Mutating a minibinder against an Amycolatopsis DNA ligase

The target was an ATP-dependent DNA ligase from Amycolatopsis, possibly a single domain of it.

Target sequence: MKPAFVLHEHWRPRHHFDLRLEEDGVLRSWAVPRGLPPDATGNRLAVAVPDHAMDHLAYEDDTKKVADTGWWEEHDRTEKRILFTLHGRTESVRYALIRTDRDWLLHRTREQPPAQAARS

Starting binder sequence: MKKLFEKKGKKNSKYIVYKTDDGKYKVFFYKNGKVIDSLIFEEPISLEKVIMLASNYLESLVNFRR

All structures here came from computer models, and every effect on binding was predicted from those models rather than measured.

The first round tried D37→R, a variant predicted to bind less tightly than its parent, the starting design. On the binder's fourth strand, D37 had hydrogen-bonded to target H107 and the backbone of target R110, packing against both. With arginine, the complex could not be modelled reliably. A long, positive side chain probably suited this site less well than a short acid that accepts hydrogen bonds.

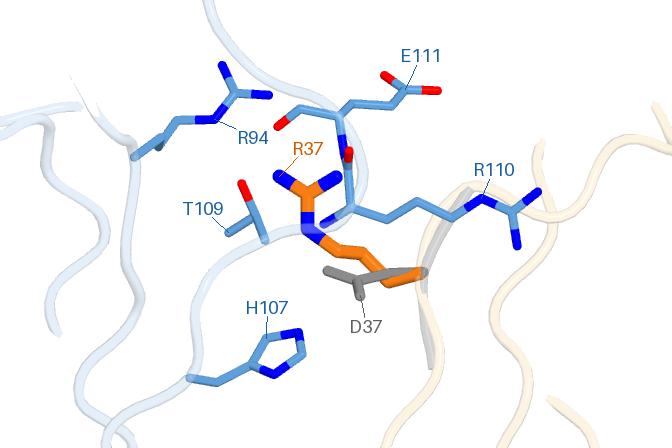
D37→R laid onto the parent's pose near target H107 and R110, with the old side chain gray, the new one orange and target residues blue. In every panel, a dashed line is a polar contact in that particular model; the text follows the consensus of the predictions, so the two can differ.

Next came Y57→H, and the prediction was improved binding. The tyrosine, on the binder's helix, had rested against target A96, I98 and H107, and histidine kept the last two. Elsewhere, binder D37 gained packing on target T109, binder S60 on target L83, and binder N63 formed a hydrogen bond to target D76. The smaller ring may have let the helix settle more closely. This variant became the parent.

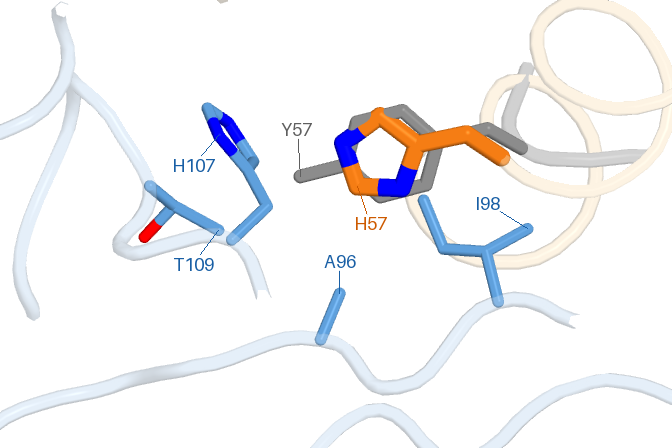
Y57→H beside target A96, I98 and H107.

D37→N + L39→Y was computed to be strongly unfavorable for binding. Both strand residues had touched target H107, and the variant had no dependable placement on the target. Asparagine preserves the size of aspartate but removes its charge, while tyrosine is bulkier and more polar than leucine. Either change could have been responsible.

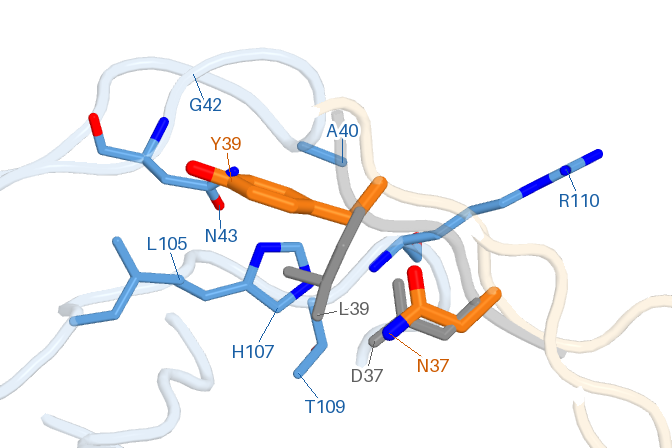
D37→N + L39→Y laid onto the parent's pose near target N43, L105, H107 and R110.

For L53→A + N56→L, both on the helix, the model pointed to a possible affinity gain. L53 had packed against target I98, T100 and L105, whereas alanine only grazed the first two. N56 had hydrogen-bonded to the backbone of target R99. The leucine replacing it lay against target K80 and I98, with its own backbone bonded to target R81. Binder K49 and M52 also gained packing on target D101 and T100, respectively. Moving nonpolar bulk one turn along the helix may have improved the fit, although neither mutation was tested alone. Both were carried forward.

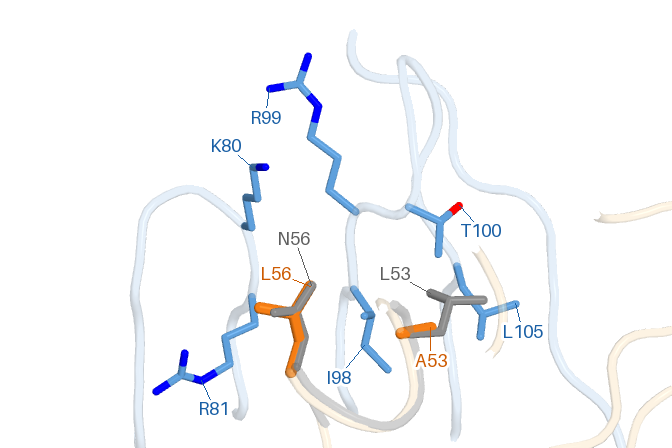
L53→A + N56→L among target K80, R81, I98, T100 and L105.

The D37→E + F64→A variant, according to the prediction, might well bind far less tightly than the parent. No trustworthy pose emerged. Glutamate kept the charge at 37 but moved it one carbon farther out, perhaps too far for the bonds to target H107 and R110. Alanine removed a ring, just past the helix, that had covered target H75, L83, R94 and P113. Both were plausible costs.

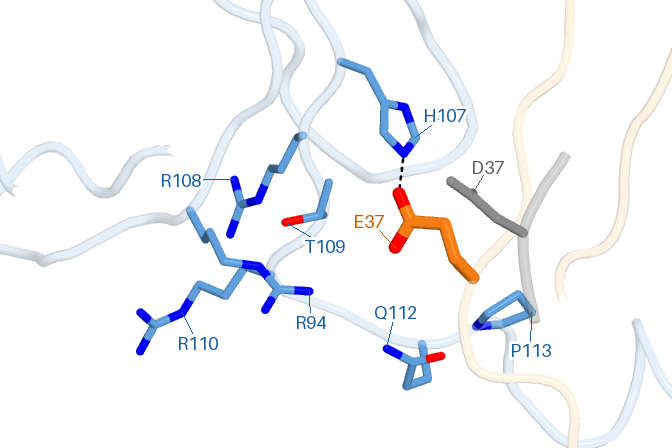
D37→E near target H107, T109 and R110.

D37→M + R65→F was judged likely to be very detrimental to binding. Again the model could not place the binder with confidence. Methionine could not reproduce the aspartate's hydrogen bonds, and phenylalanine could not form the salt bridge from binder R65 to target E111. Every replacement of D37 had now fared poorly, though only arginine had been tried by itself.

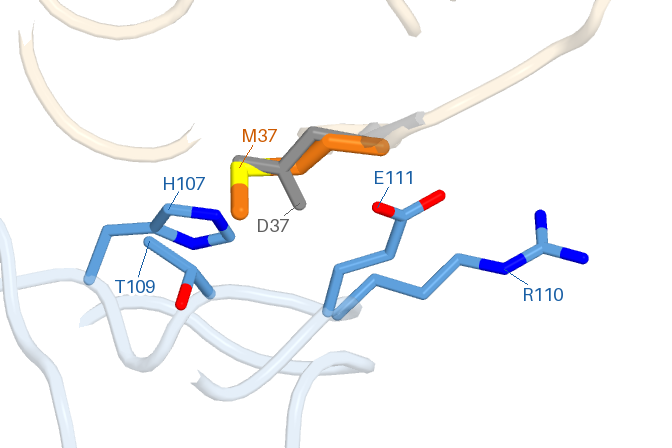
D37→M laid onto the parent's pose near target H107, T109 and R110.

The L39→F variant was expected to bind about as well as the parent. Leucine had packed on target H107, and the ring also reached target N43 and I98. However, the backbone of binder S38 lost its hydrogen bond to target H107, and the bond from binder I40 to target N43 switched to that residue's backbone. Extra packing may have been offset by a small shift of the strand. Leucine stayed.

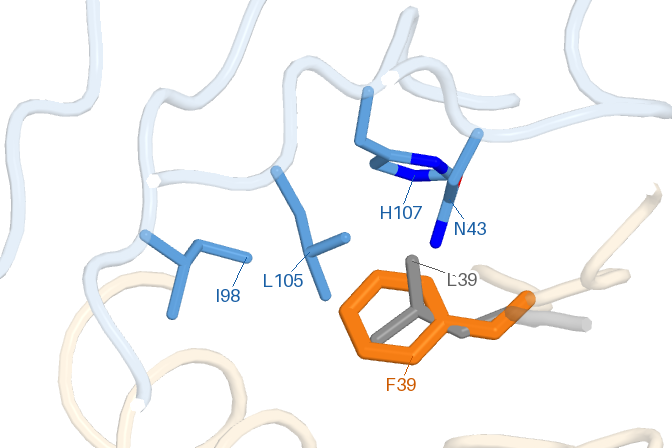
L39→F beside target N43, I98 and H107.

With I45→N, the forecast was much poorer binding. Neither side chain at this binder loop position held a steady contact with the target, yet binder K49 lost its packing on target D101 and binder R65 its salt bridge to target E111. Direct contacts did not explain the loss. The isoleucine may have supported the binder's own fold between strand and helix.

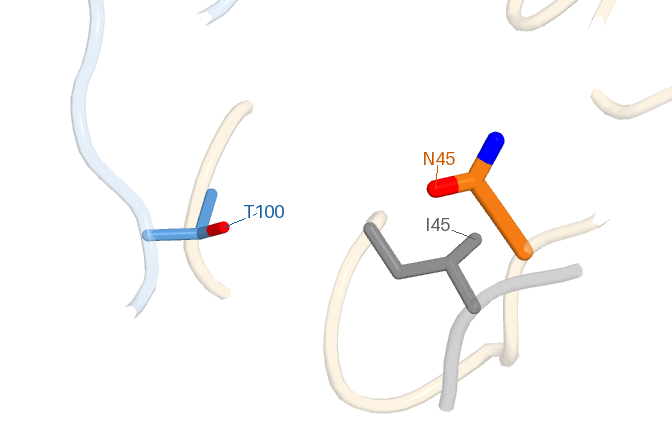
I45→N, with target T100 drawn.

I40→V + I45→A was also predicted to be highly unfavorable. On the strand, valine kept the packing on target T41 and the backbone hydrogen bond to target N43, while position 45 still made no lasting contact. Binder R65 again lost its bridge to target E111. The result fitted a need for nonpolar bulk at 45, but a cost from the valine could not be excluded.

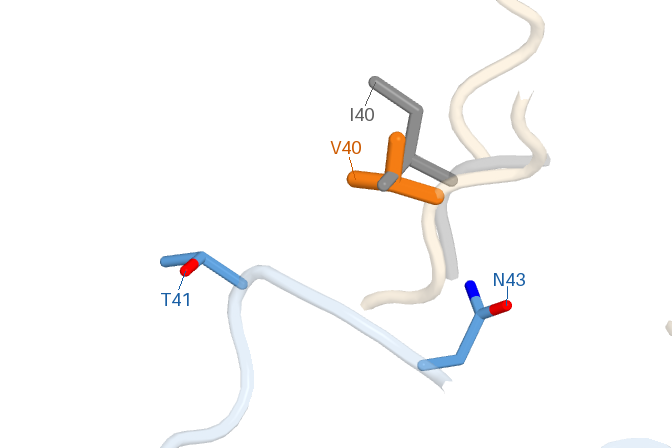
I40→V beside target T41 and N43.

S38→H + L56→M carried the possibility of a large loss in predicted affinity. Histidine retained the strand's backbone bond to target H107 and added packing on target A40. Methionine kept the contacts with target K80 and R81 but no longer touched target I98. Branched leucine may have fitted that surface better, although so small a change in contacts hardly accounted for the size of the drop.

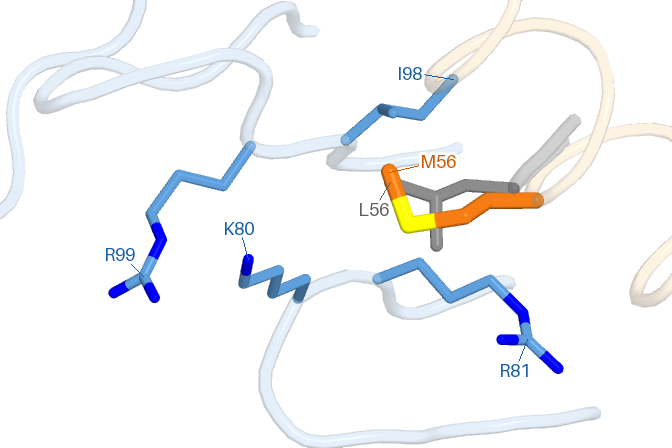
L56→M near target K80, R81 and I98.

The modelling suggested that L39→V + H57→K might well bind much more weakly than the parent. The original pair had converged on target H107 from strand and helix, with binder H57 also touching target I98. The variant gave no reliable pose. Shortening one side chain and exchanging the other's ring for a flexible, charged chain probably disrupted this shared patch.

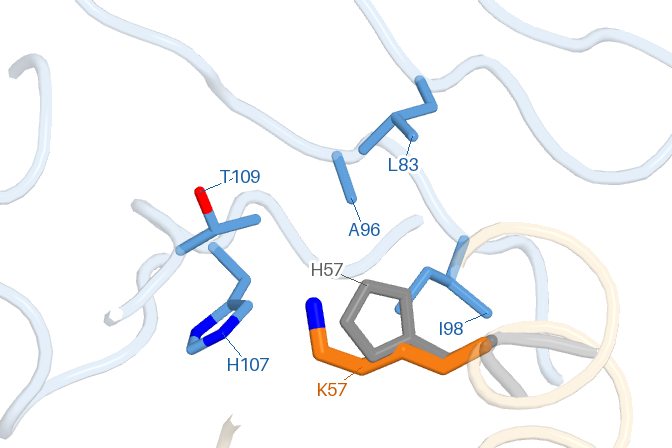
H57→K laid onto the parent's pose near target A96, I98 and H107.

M52→E + E59→R, both on the helix, was likely to be severely detrimental to predicted binding. M52 had rested on target T100, and E59 had lightly touched target R81. No convincing complex was obtained. Arginine at 59 would put a positive charge beside that target arginine, so repulsion was a reasonable guess, but the glutamate at 52 could also have contributed.

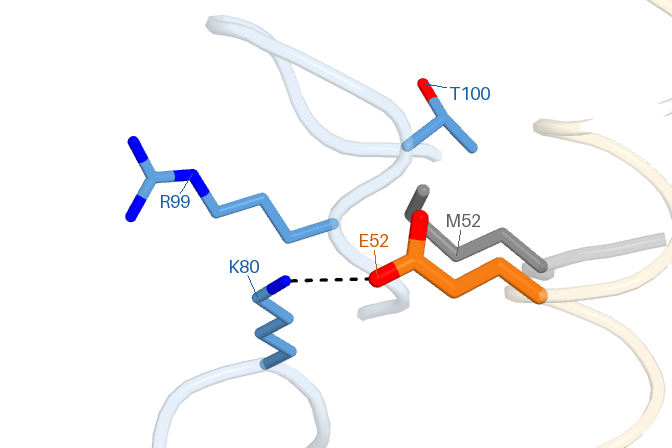
M52→E near target K80, R99 and T100.

The L56→Q + N63→W variant was predicted to bind far less tightly than the parent. Glutamine packed on target K80 and R81 and hydrogen-bonded to the latter but, like methionine, lost target I98. Near the helix's end, N63 had hydrogen-bonded to target D76, whereas tryptophan found no stable partner. Binder I45 also replaced M52 in packing on target T100. The new contacts apparently did not repay those lost.

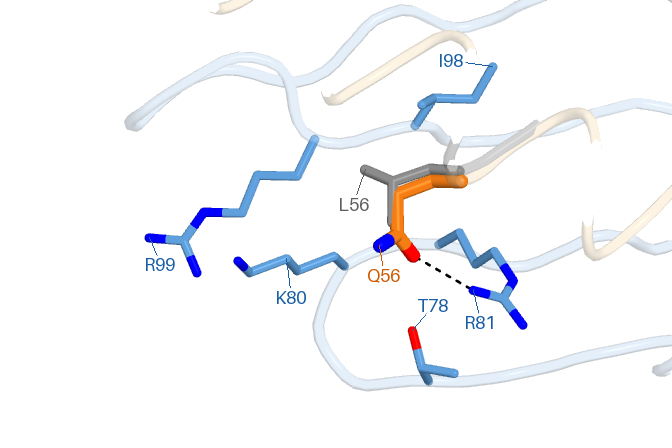
L56→Q beside target K80, R81 and I98.

For K49→N + N63→R, the computed verdict was much poorer binding, and the binder's position became uncertain. On the helix, K49 had formed a salt bridge with target D101, which neutral asparagine could not do. Arginine at 63 might seem a natural partner for target D76, but it may have been too long to replace the asparagine there. The two effects could not be separated.

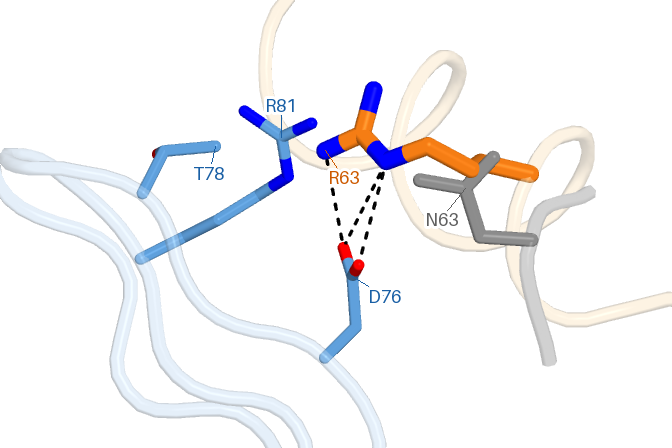
N63→R near target D76, T78 and R81.

M52→I + R65→N was predicted to be roughly neutral for binding. Isoleucine packed on target T100 as methionine had, and binder L56 gained packing on target R81. Asparagine gave up the salt bridge to target E111. That bridge therefore seemed dispensable, at least in this combination, making it a weak explanation for the earlier losses with I45 mutations. The parent was unchanged.

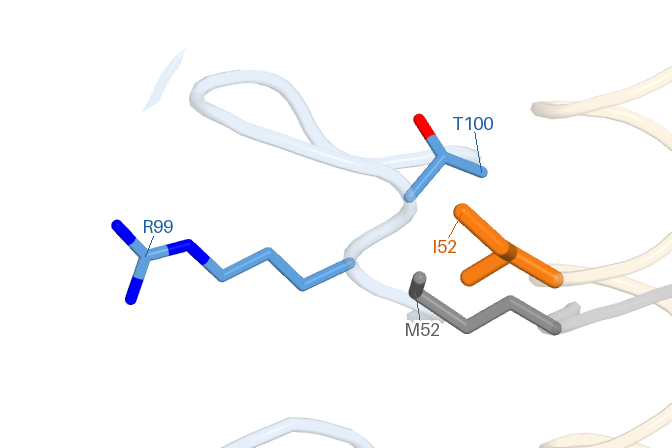
M52→I beside target R99 and T100.

E42→K + M52→K registered in the model as a possible affinity gain. In the loop after the binder's strand, E42 had only brushed target G42, while lysine hydrogen-bonded to the backbone of target T41. Binder K52 kept the packing on target T100 and added a bond to its backbone, despite lying near the like charge of target K80. The two new bonds may have outweighed that repulsion, though neither mutation could be credited alone. This variant became the parent.

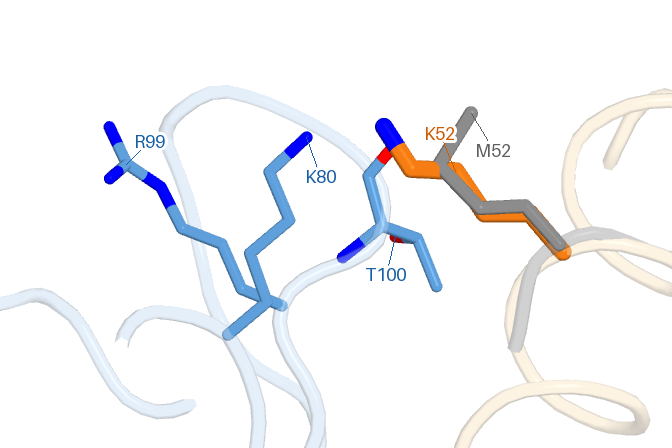
M52→K near target K80, R99 and T100.

On its own, L39→A might well bind less tightly than the parent, the prediction indicated. Leucine had packed against target I98 and H107, whereas alanine only skimmed target A40, N43 and H107. Binder K42 lost its bond to target T41 and binder E59 its packing on target R81, although binder K52 was no longer close to target K80. Since phenylalanine had been tolerated, the position probably needed a sizeable nonpolar group. The mutation was dropped.

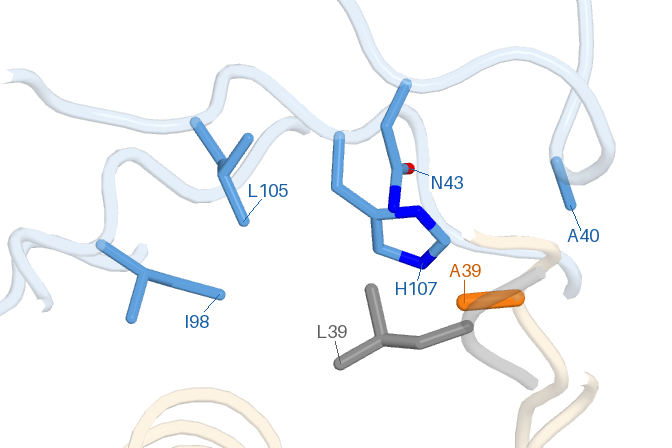
L39→A near target N43, I98 and H107.

The best design overall thus carried E42→K + M52→K + L53→A + N56→L + Y57→H. It had a confidently modelled interface and was predicted to bind far better than the starting design.

Final binder sequence: MKKLFEKKGKKNSKYIVYKTDDGKYKVFFYKNGKVIDSLIFKEPISLEKVIKAASLHLESLVNFRR

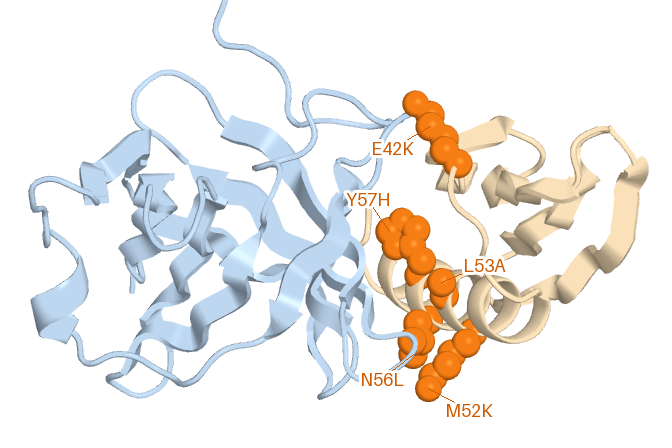
The final complex, with the target pale blue, the binder pale orange and the side chains that differ from the start as orange spheres.

Against this target, the predictions favored a binder strand and helix meeting over target I98 and H107. On the strand, they favored aspartate at 37 for target H107 and R110, backbone bonds from 38 and 40, and leucine or phenylalanine at 39, with F41 resting on target L105. On the helix, they favored histidine over tyrosine at 57 and, as a pair, alanine at 53 with leucine at 56. Lysines at 42 and 52 were also favored together, each bonding to target backbone.

Around that center, the best design kept binder K49 opposite target D101, binder E59 opposite target R81, binder S60 and N63 bonded to target D76, and binder F64 over target H75, L83 and R94. Evidence that these mattered came only from contacts or paired mutations. The predictions argued against replacing binder D37, shrinking L39, or putting a small or polar residue at 45, even though that position made no steady contact with the target. More tentatively, they discouraged giving up leucine at 56, a positive charge at 59 and large side chains at 63.